Student: Which surface does this minibinder cover? The target is a secreted protein from Thermomonosporaceae.

Target: MNTGPVILIDVDGVLNPFTRPNRSYRRHRVSPDGVTFKLWLNAAHGRMLLELAEETGAELAWGSYWCDSANEWIAPRIGLPDPLPHVPIPRFPGEVAGGTLGAWKARHVADWAAGRPFVWFEDEPDVAERLTDLLHVGPHLLVSVNPLKGLLEGHLDRARAWLTALRADPSESGAS

Starting binder: GYLDLLEENVIKIVKANKPKEEQLDEAVIKAIQQILGDDVTFEKAKAIADELKAKFKKESGGIDLLDFIRR

The two are predicted to dock like this:
Amino acid sequence: MNTGPVILIDVDGVLNPFTRPNRSYRRHRVSPDGVTFKLWLNAAHGRMLLELAEETGAELAWGSYWCDSANEWIAPRIGLPDPLPHVPIPRFPGEVAGGTLGAWKARHVADWAAGRPFVWFEDEPDVAERLTDLLHVGPHLLVSVNPLKGLLEGHLDRARAWLTALRADPSESGAS
Amino acid sequence: GYLDLLEENVIKIVKANKPKEEQLDEAVIKAIQQILGDDVTFEKAKAIADELKAKFKKESGGIDLLDFIRR
């Protein structure tokens, strides 16, 4: 549903933490543009995200600077069989007075979402502050992920609770 | 390309570590080694860091990467 909620997924710091947080993570070599990156990825994350999307009716999308490259290099390694849509995040322009990479991402996420409700798994601390400043952002939940630990079930539980509450009919709460 | 992805990761890691100003250049090099793997020597990572700084400066209209990270 074009107006339905979206689950936005960052890669670095979320699916690919800076260190190996536990033995569920395996080392993967990926080679965008012929340069090998070594990532820590957890193959269970794709199933967990798909289950969340199915349970809540939300659409999955990349909210990551990887953009469409996540479909080739990340998705297969975490068990996401089909390509996801992605937020087009242009190259950082460099002329950003007082700005940050997080602010740049947040602006483009908000523009892409176009008022749709969204949950975003993101590790940068100032993204939430920047989203609050944007006039055109709809209802949203930023689930802040510790980049040394990556995505945890608790983050998915928060997203599920929020998305479920968003879909609930408030008129039924008066009957109970 | 890969330099764009490397750029984002380097900035995130270096900012998270909050190195002292005089250690910032080394922190960028170490972040590159962390991202690309242990088999990348310090010397090779330094060369990649120089390439990254040049790219950032050219594409940002003259902004120095280390100055950007400091902010």

Tutor: Mostly loops, where the target offers aromatic side chains (Phe18, Phe37, Tyr65, Trp66), acids (Asp10, Asp12, Asp33, Asp123) and bases (Lys38, Arg91, Lys105). All structures here are computed, and changes in binding reflect how a prediction model rates each variant's interface, not measurements.

Student: What do Y2W and L36P do? Binder Tyr2 hydrogen-bonds through its backbone to target Asp33 and rests on target Val35 and Phe37; binder Leu36 also meets Phe37.

Tutor: The variant ranks far lower, and the model cannot place it confidently. Tryptophan may be too bulky, or proline may distort helix 2.

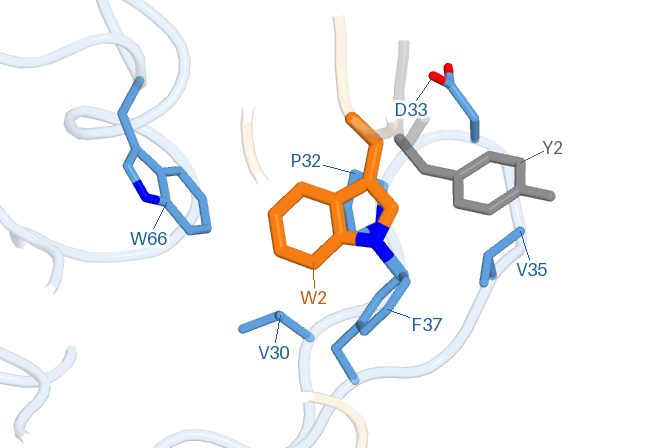
Y2W near target Asp33, Val35 and Phe37, with the old side chain gray, the new one orange and target residues blue. Only one of the repeated predictions is pictured each time, with dashes for its possible hydrogen bonds; some don't hold up in repeat predictions, and the text doesn't count them.

Student: And Y2A with D39E? Binder Asp39, in a loop, forms a salt bridge with target Lys38.

Tutor: This pair is predicted to bind better and becomes the running best. Ala2 keeps the backbone bond and nestles against target Asp33 and Val35. Glu39 bridges target Arg29 as well as Lys38, probably thanks to its longer reach, though either substitution could be responsible.

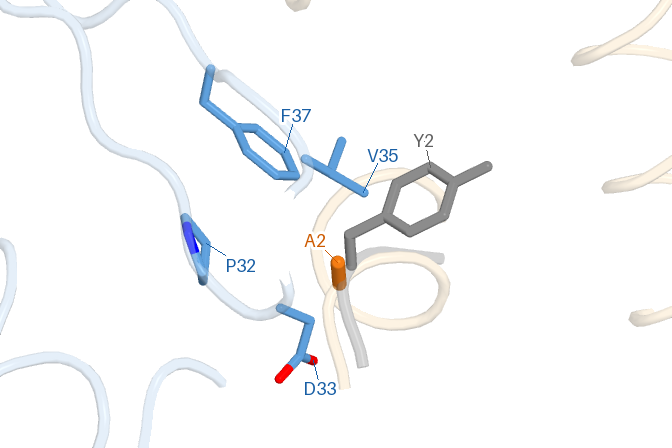
Y2A beside target Asp33, Val35 and Phe37.

Student: What about A2D and L5T? Binder Ala2 lies against target Asp33, and Leu5, in helix 1, against target Phe37, Tyr65 and Trp66.

Tutor: The modelled interaction gets much weaker. Asp2 brings a negative charge close to Asp33, and Thr5 loses Tyr65. Repulsion and a poorly filled aromatic patch are both plausible causes.

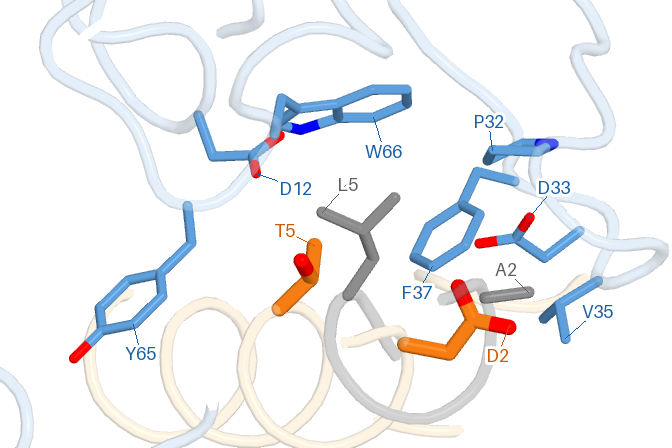
L5T and A2D with target Asp33, Phe37, Tyr65 and Trp66.

Student: Suppose that leucine changes through L5K, alongside F56Y, where the binder's phenylalanine grazes target Arg91.

Tutor: That ranks far lower. Lys5 gains a salt bridge to target Asp33 but loses Tyr65, while Tyr56 only brushes target Gly99. A charged side chain probably suits the aromatic patch poorly.

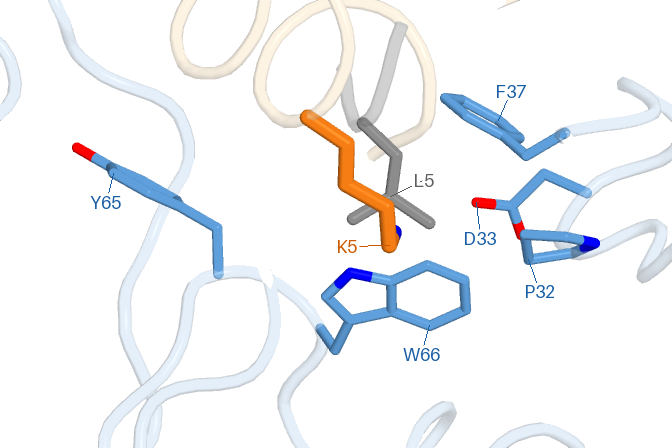
L5K among target Asp33, Phe37, Tyr65 and Trp66.

Student: How do E7W and K12D fare? Binder Glu7 pairs with target Arg91. Binder Lys12 bridges target Asp10 and Asp123 and hydrogen-bonds to the backbone of target Asp12.

Tutor: By the model, binding is far less likely, and no reliable arrangement emerges. Tryptophan cannot form a salt bridge, and aspartate would presumably be repelled by the acids that held the lysine.

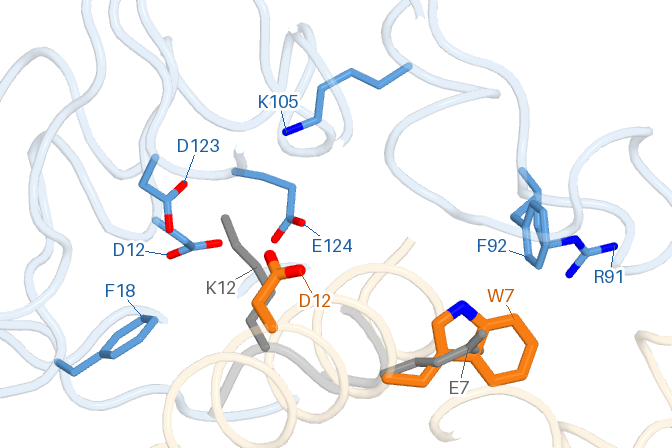
K12D and E7W with target Asp12, Arg91 and Asp123.

Student: Take E7K, L36A, D38M and E39K together. Binder Glu7 and Glu39 hold their salt bridges, Leu36 skims the target around Phe37, and Asp38 has no steady partner.

Tutor: The variant is predicted to bind much worse. The bridges from both glutamates vanish, Ala36 just grazes target Lys38, and Met38 finds no partner. The charge reversals facing basic target residues are the likeliest cause.

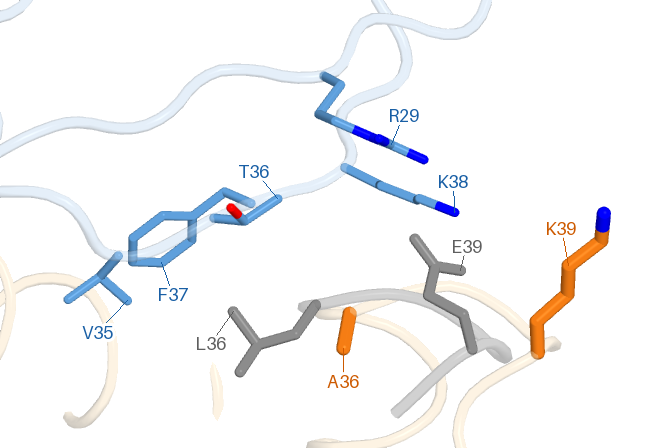
L36A and E39K near target Arg29, Phe37 and Lys38.

Student: What of K30Q and L65F? Neither binder residue touches the target consistently.

Tutor: The ranking is essentially unchanged, so the running best stays. Neither replacement makes steady contact, which probably explains the tolerance.

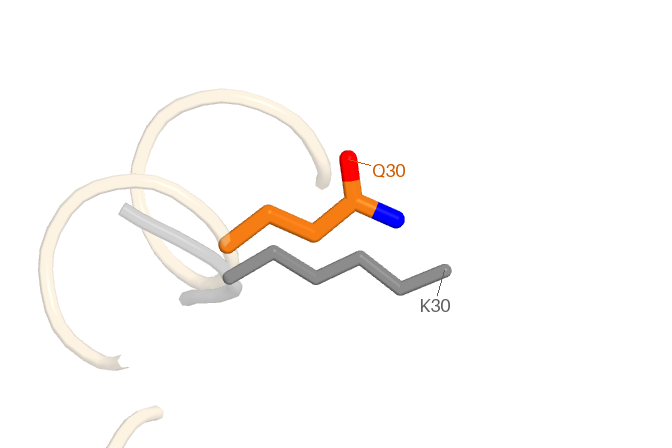
K30Q, with no target residue close enough to be drawn.

Student: And E39R with R71E? Binder Glu39 bridges target Arg29 and Lys38, while the terminal Arg71 has no regular contact.

Tutor: Here the modelled interaction weakens. Arg39 loses those bridges and sets a positive charge near Arg29; Glu71 hardly reaches target Thr100. As with E39K, this suggests that position 39 prefers an acid.

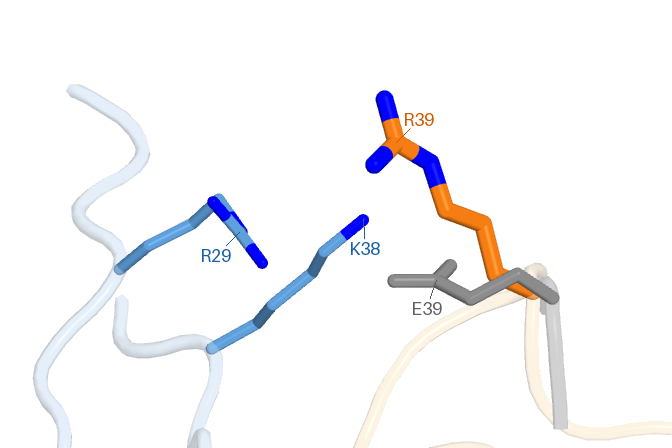
E39R beside target Arg29 and Lys38.

Student: What happens with L5Y and S60F? Binder Leu5 sits on the aromatic patch, and Ser60 lightly touches target Pro93, Gly94 and Glu95.

Tutor: They rank far lower, without a dependable binding position. Either ring might crowd the interface. Threonine, lysine and tyrosine at position 5 all accompany large drops, hinting that leucine fits particularly well, although none is tested alone.

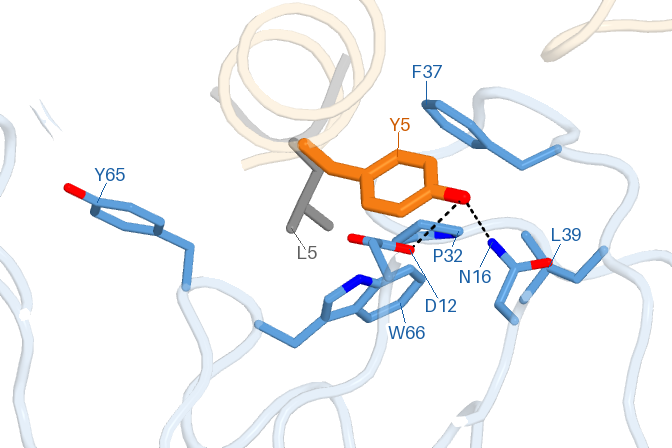
L5Y among target Phe37, Tyr65 and Trp66.

Student: Consider G1T, L6M, L36W and E59Q. On the binder, Gly1 grazes target Asp33, Leu6 rests on target Phe37, Leu36 skims that same region, and Glu59 bridges target Arg91.

Tutor: Predicted binding is much worse. Thr1 still only grazes Asp33, Met6 nearly loses Phe37, Trp36 leans on target Val35, and Gln59 trades the salt bridge for a hydrogen bond. Disturbed packing around Phe37 may matter, but the effects cannot be separated.

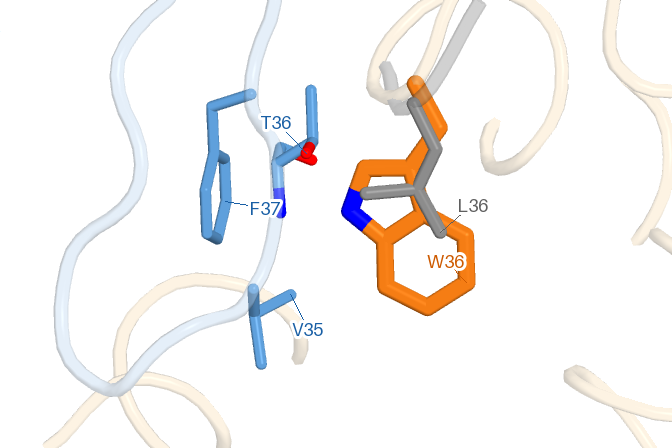
L36W near target Val35, Thr36 and Phe37.

Student: How about A16K and E59G? Binder Ala16 touches target Phe18, and Glu59 has that bridge to Arg91.

Tutor: The modelled interaction holds about level, and neither is kept. Lys16 extends across target Phe18, Pro147 and Leu148, while Gly59 hydrogen-bonds to Arg91 through its backbone. Either the bridge is dispensable or the new contacts offset its loss.

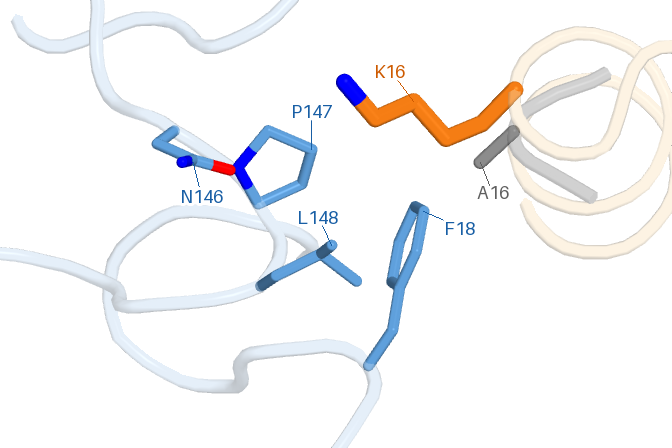
A16K with target Phe18, Pro147 and Leu148.

Student: What do G1S, E8V, K30Q and D64S do? Binder Glu8 touches target Tyr65 and bridges target Lys105, close to target Asp10 and Asp12. Binder Gly1 grazes Asp33; Lys30 and Asp64 lack steady contacts.

Tutor: This variant ranks far higher, and all its substitutions enter the running best. Val8 fits against target Tyr65 and Leu101, while the other positions gain no contacts. Exchanging an acid near other acids for hydrophobic packing probably outweighs the lost bridge, though E8V is not isolated.

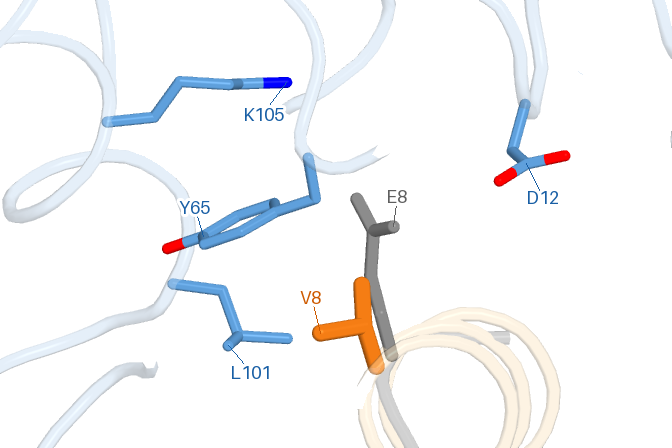
E8V among target Asp12, Tyr65, Leu101 and Lys105.

Student: And I11V with F56Y? Binder Ile11 rests on target Leu101, and Phe56 brushes target Arg91 and Gly94.

Tutor: Binding is less likely, by the model. Val11 still meets Leu101, and Tyr56 makes only glancing contacts, now including target Phe92. These small differences do not explain the drop.

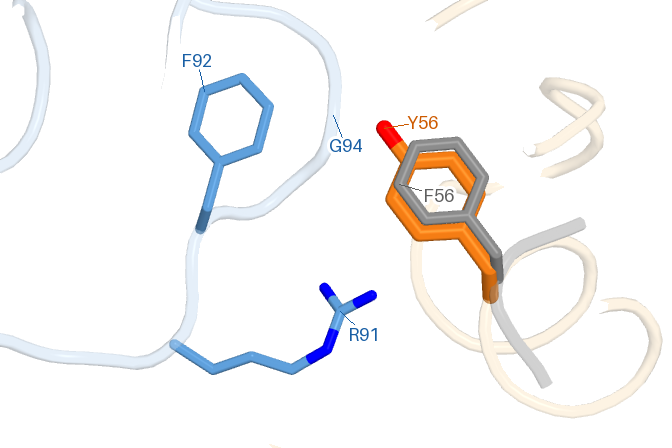
F56Y near target Arg91, Phe92 and Gly94.

Student: What about I35V and F68V? Binder Ile35 lies on target Phe37 and shares a backbone hydrogen bond with target Lys38. Binder Phe68 meets target Phe92.

Tutor: The modelled interaction gets stronger, making this the running best. Both valines keep those contacts, and binder Arg71 gains a hydrogen bond to the backbone of target Gly94. Smaller side chains may let the binder settle differently, but the cause is uncertain.

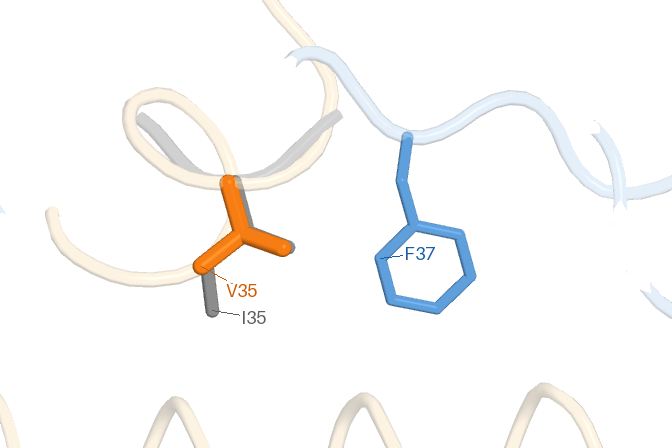
I35V against target Phe37.

Student: How do S1D, S60Q, I63E and R71Y fare? Binder Ser1 grazes target Asp33. Along the target's loop, binder Ser60 hydrogen-bonds to Arg91 and Pro93, Ile63 rests on Gly94 and Glu95, and Arg71 bonds to the backbone at Gly94, Glu95 and Gly99.

Tutor: The variant ranks lower. Gln60 bonds instead to the target's backbone at Phe92, and Glu63 adds bonds at Glu95 and Val96. However, Tyr71 loses the arginine's bonds and Asp1 sits near the like-charged Asp33, which may outweigh any gain.

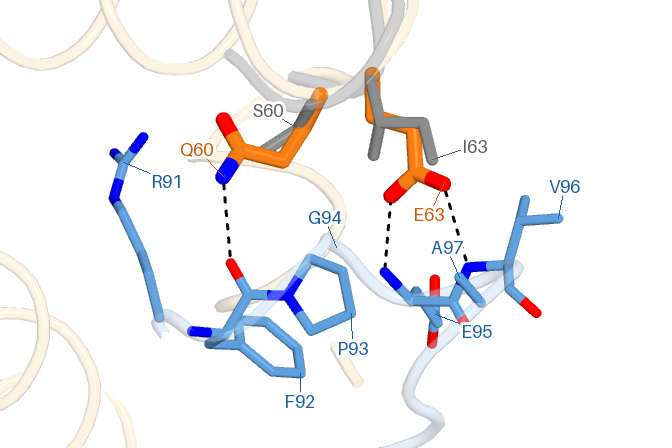
I63E and S60Q along the target loop from Arg91 to Ala97.

Student: Which design is best overall?

Tutor: The one carrying G1S, Y2A, E8V, K30Q, I35V, D39E, D64S and F68V. It ranks far higher than the start, with a confidently predicted interface.

Final binder: SALDLLEVNVIKIVKANKPKEEQLDEAVIQAIQQVLGDEVTFEKAKAIADELKAKFKKESGGISLLDVIRR

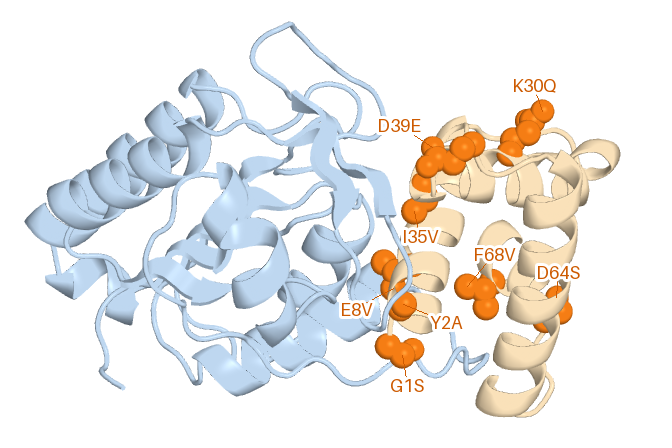
The whole final complex, with the target pale blue, the binder pale orange and side chains that differ from the start as orange spheres.

Student: So what does this target want?

Tutor: Since substitutions come in groups, each preference is an inference. The predictions favor a helix 1 with small Ala2 by target Asp33, Leu5 and Leu6 on the aromatic patch, and hydrophobic Val8 and Ile11 against target Leu101. They favor complementary charges: binder Lys12 among the target's acids, Glu7 at target Arg91, and Glu39 at target Arg29 and Lys38. Valine suffices at binder positions 35 and 68, against target Phe37 and Phe92, while binder Ser60 and Arg71 supply hydrogen bonds to the target's loop.

They disfavor acids at binder positions 1, 2, 8 and 12, near the target's own acids, and bases at 7 and 39. They also argue against polar, charged or bulkier replacements for Leu5, and against proline or tryptophan at 36.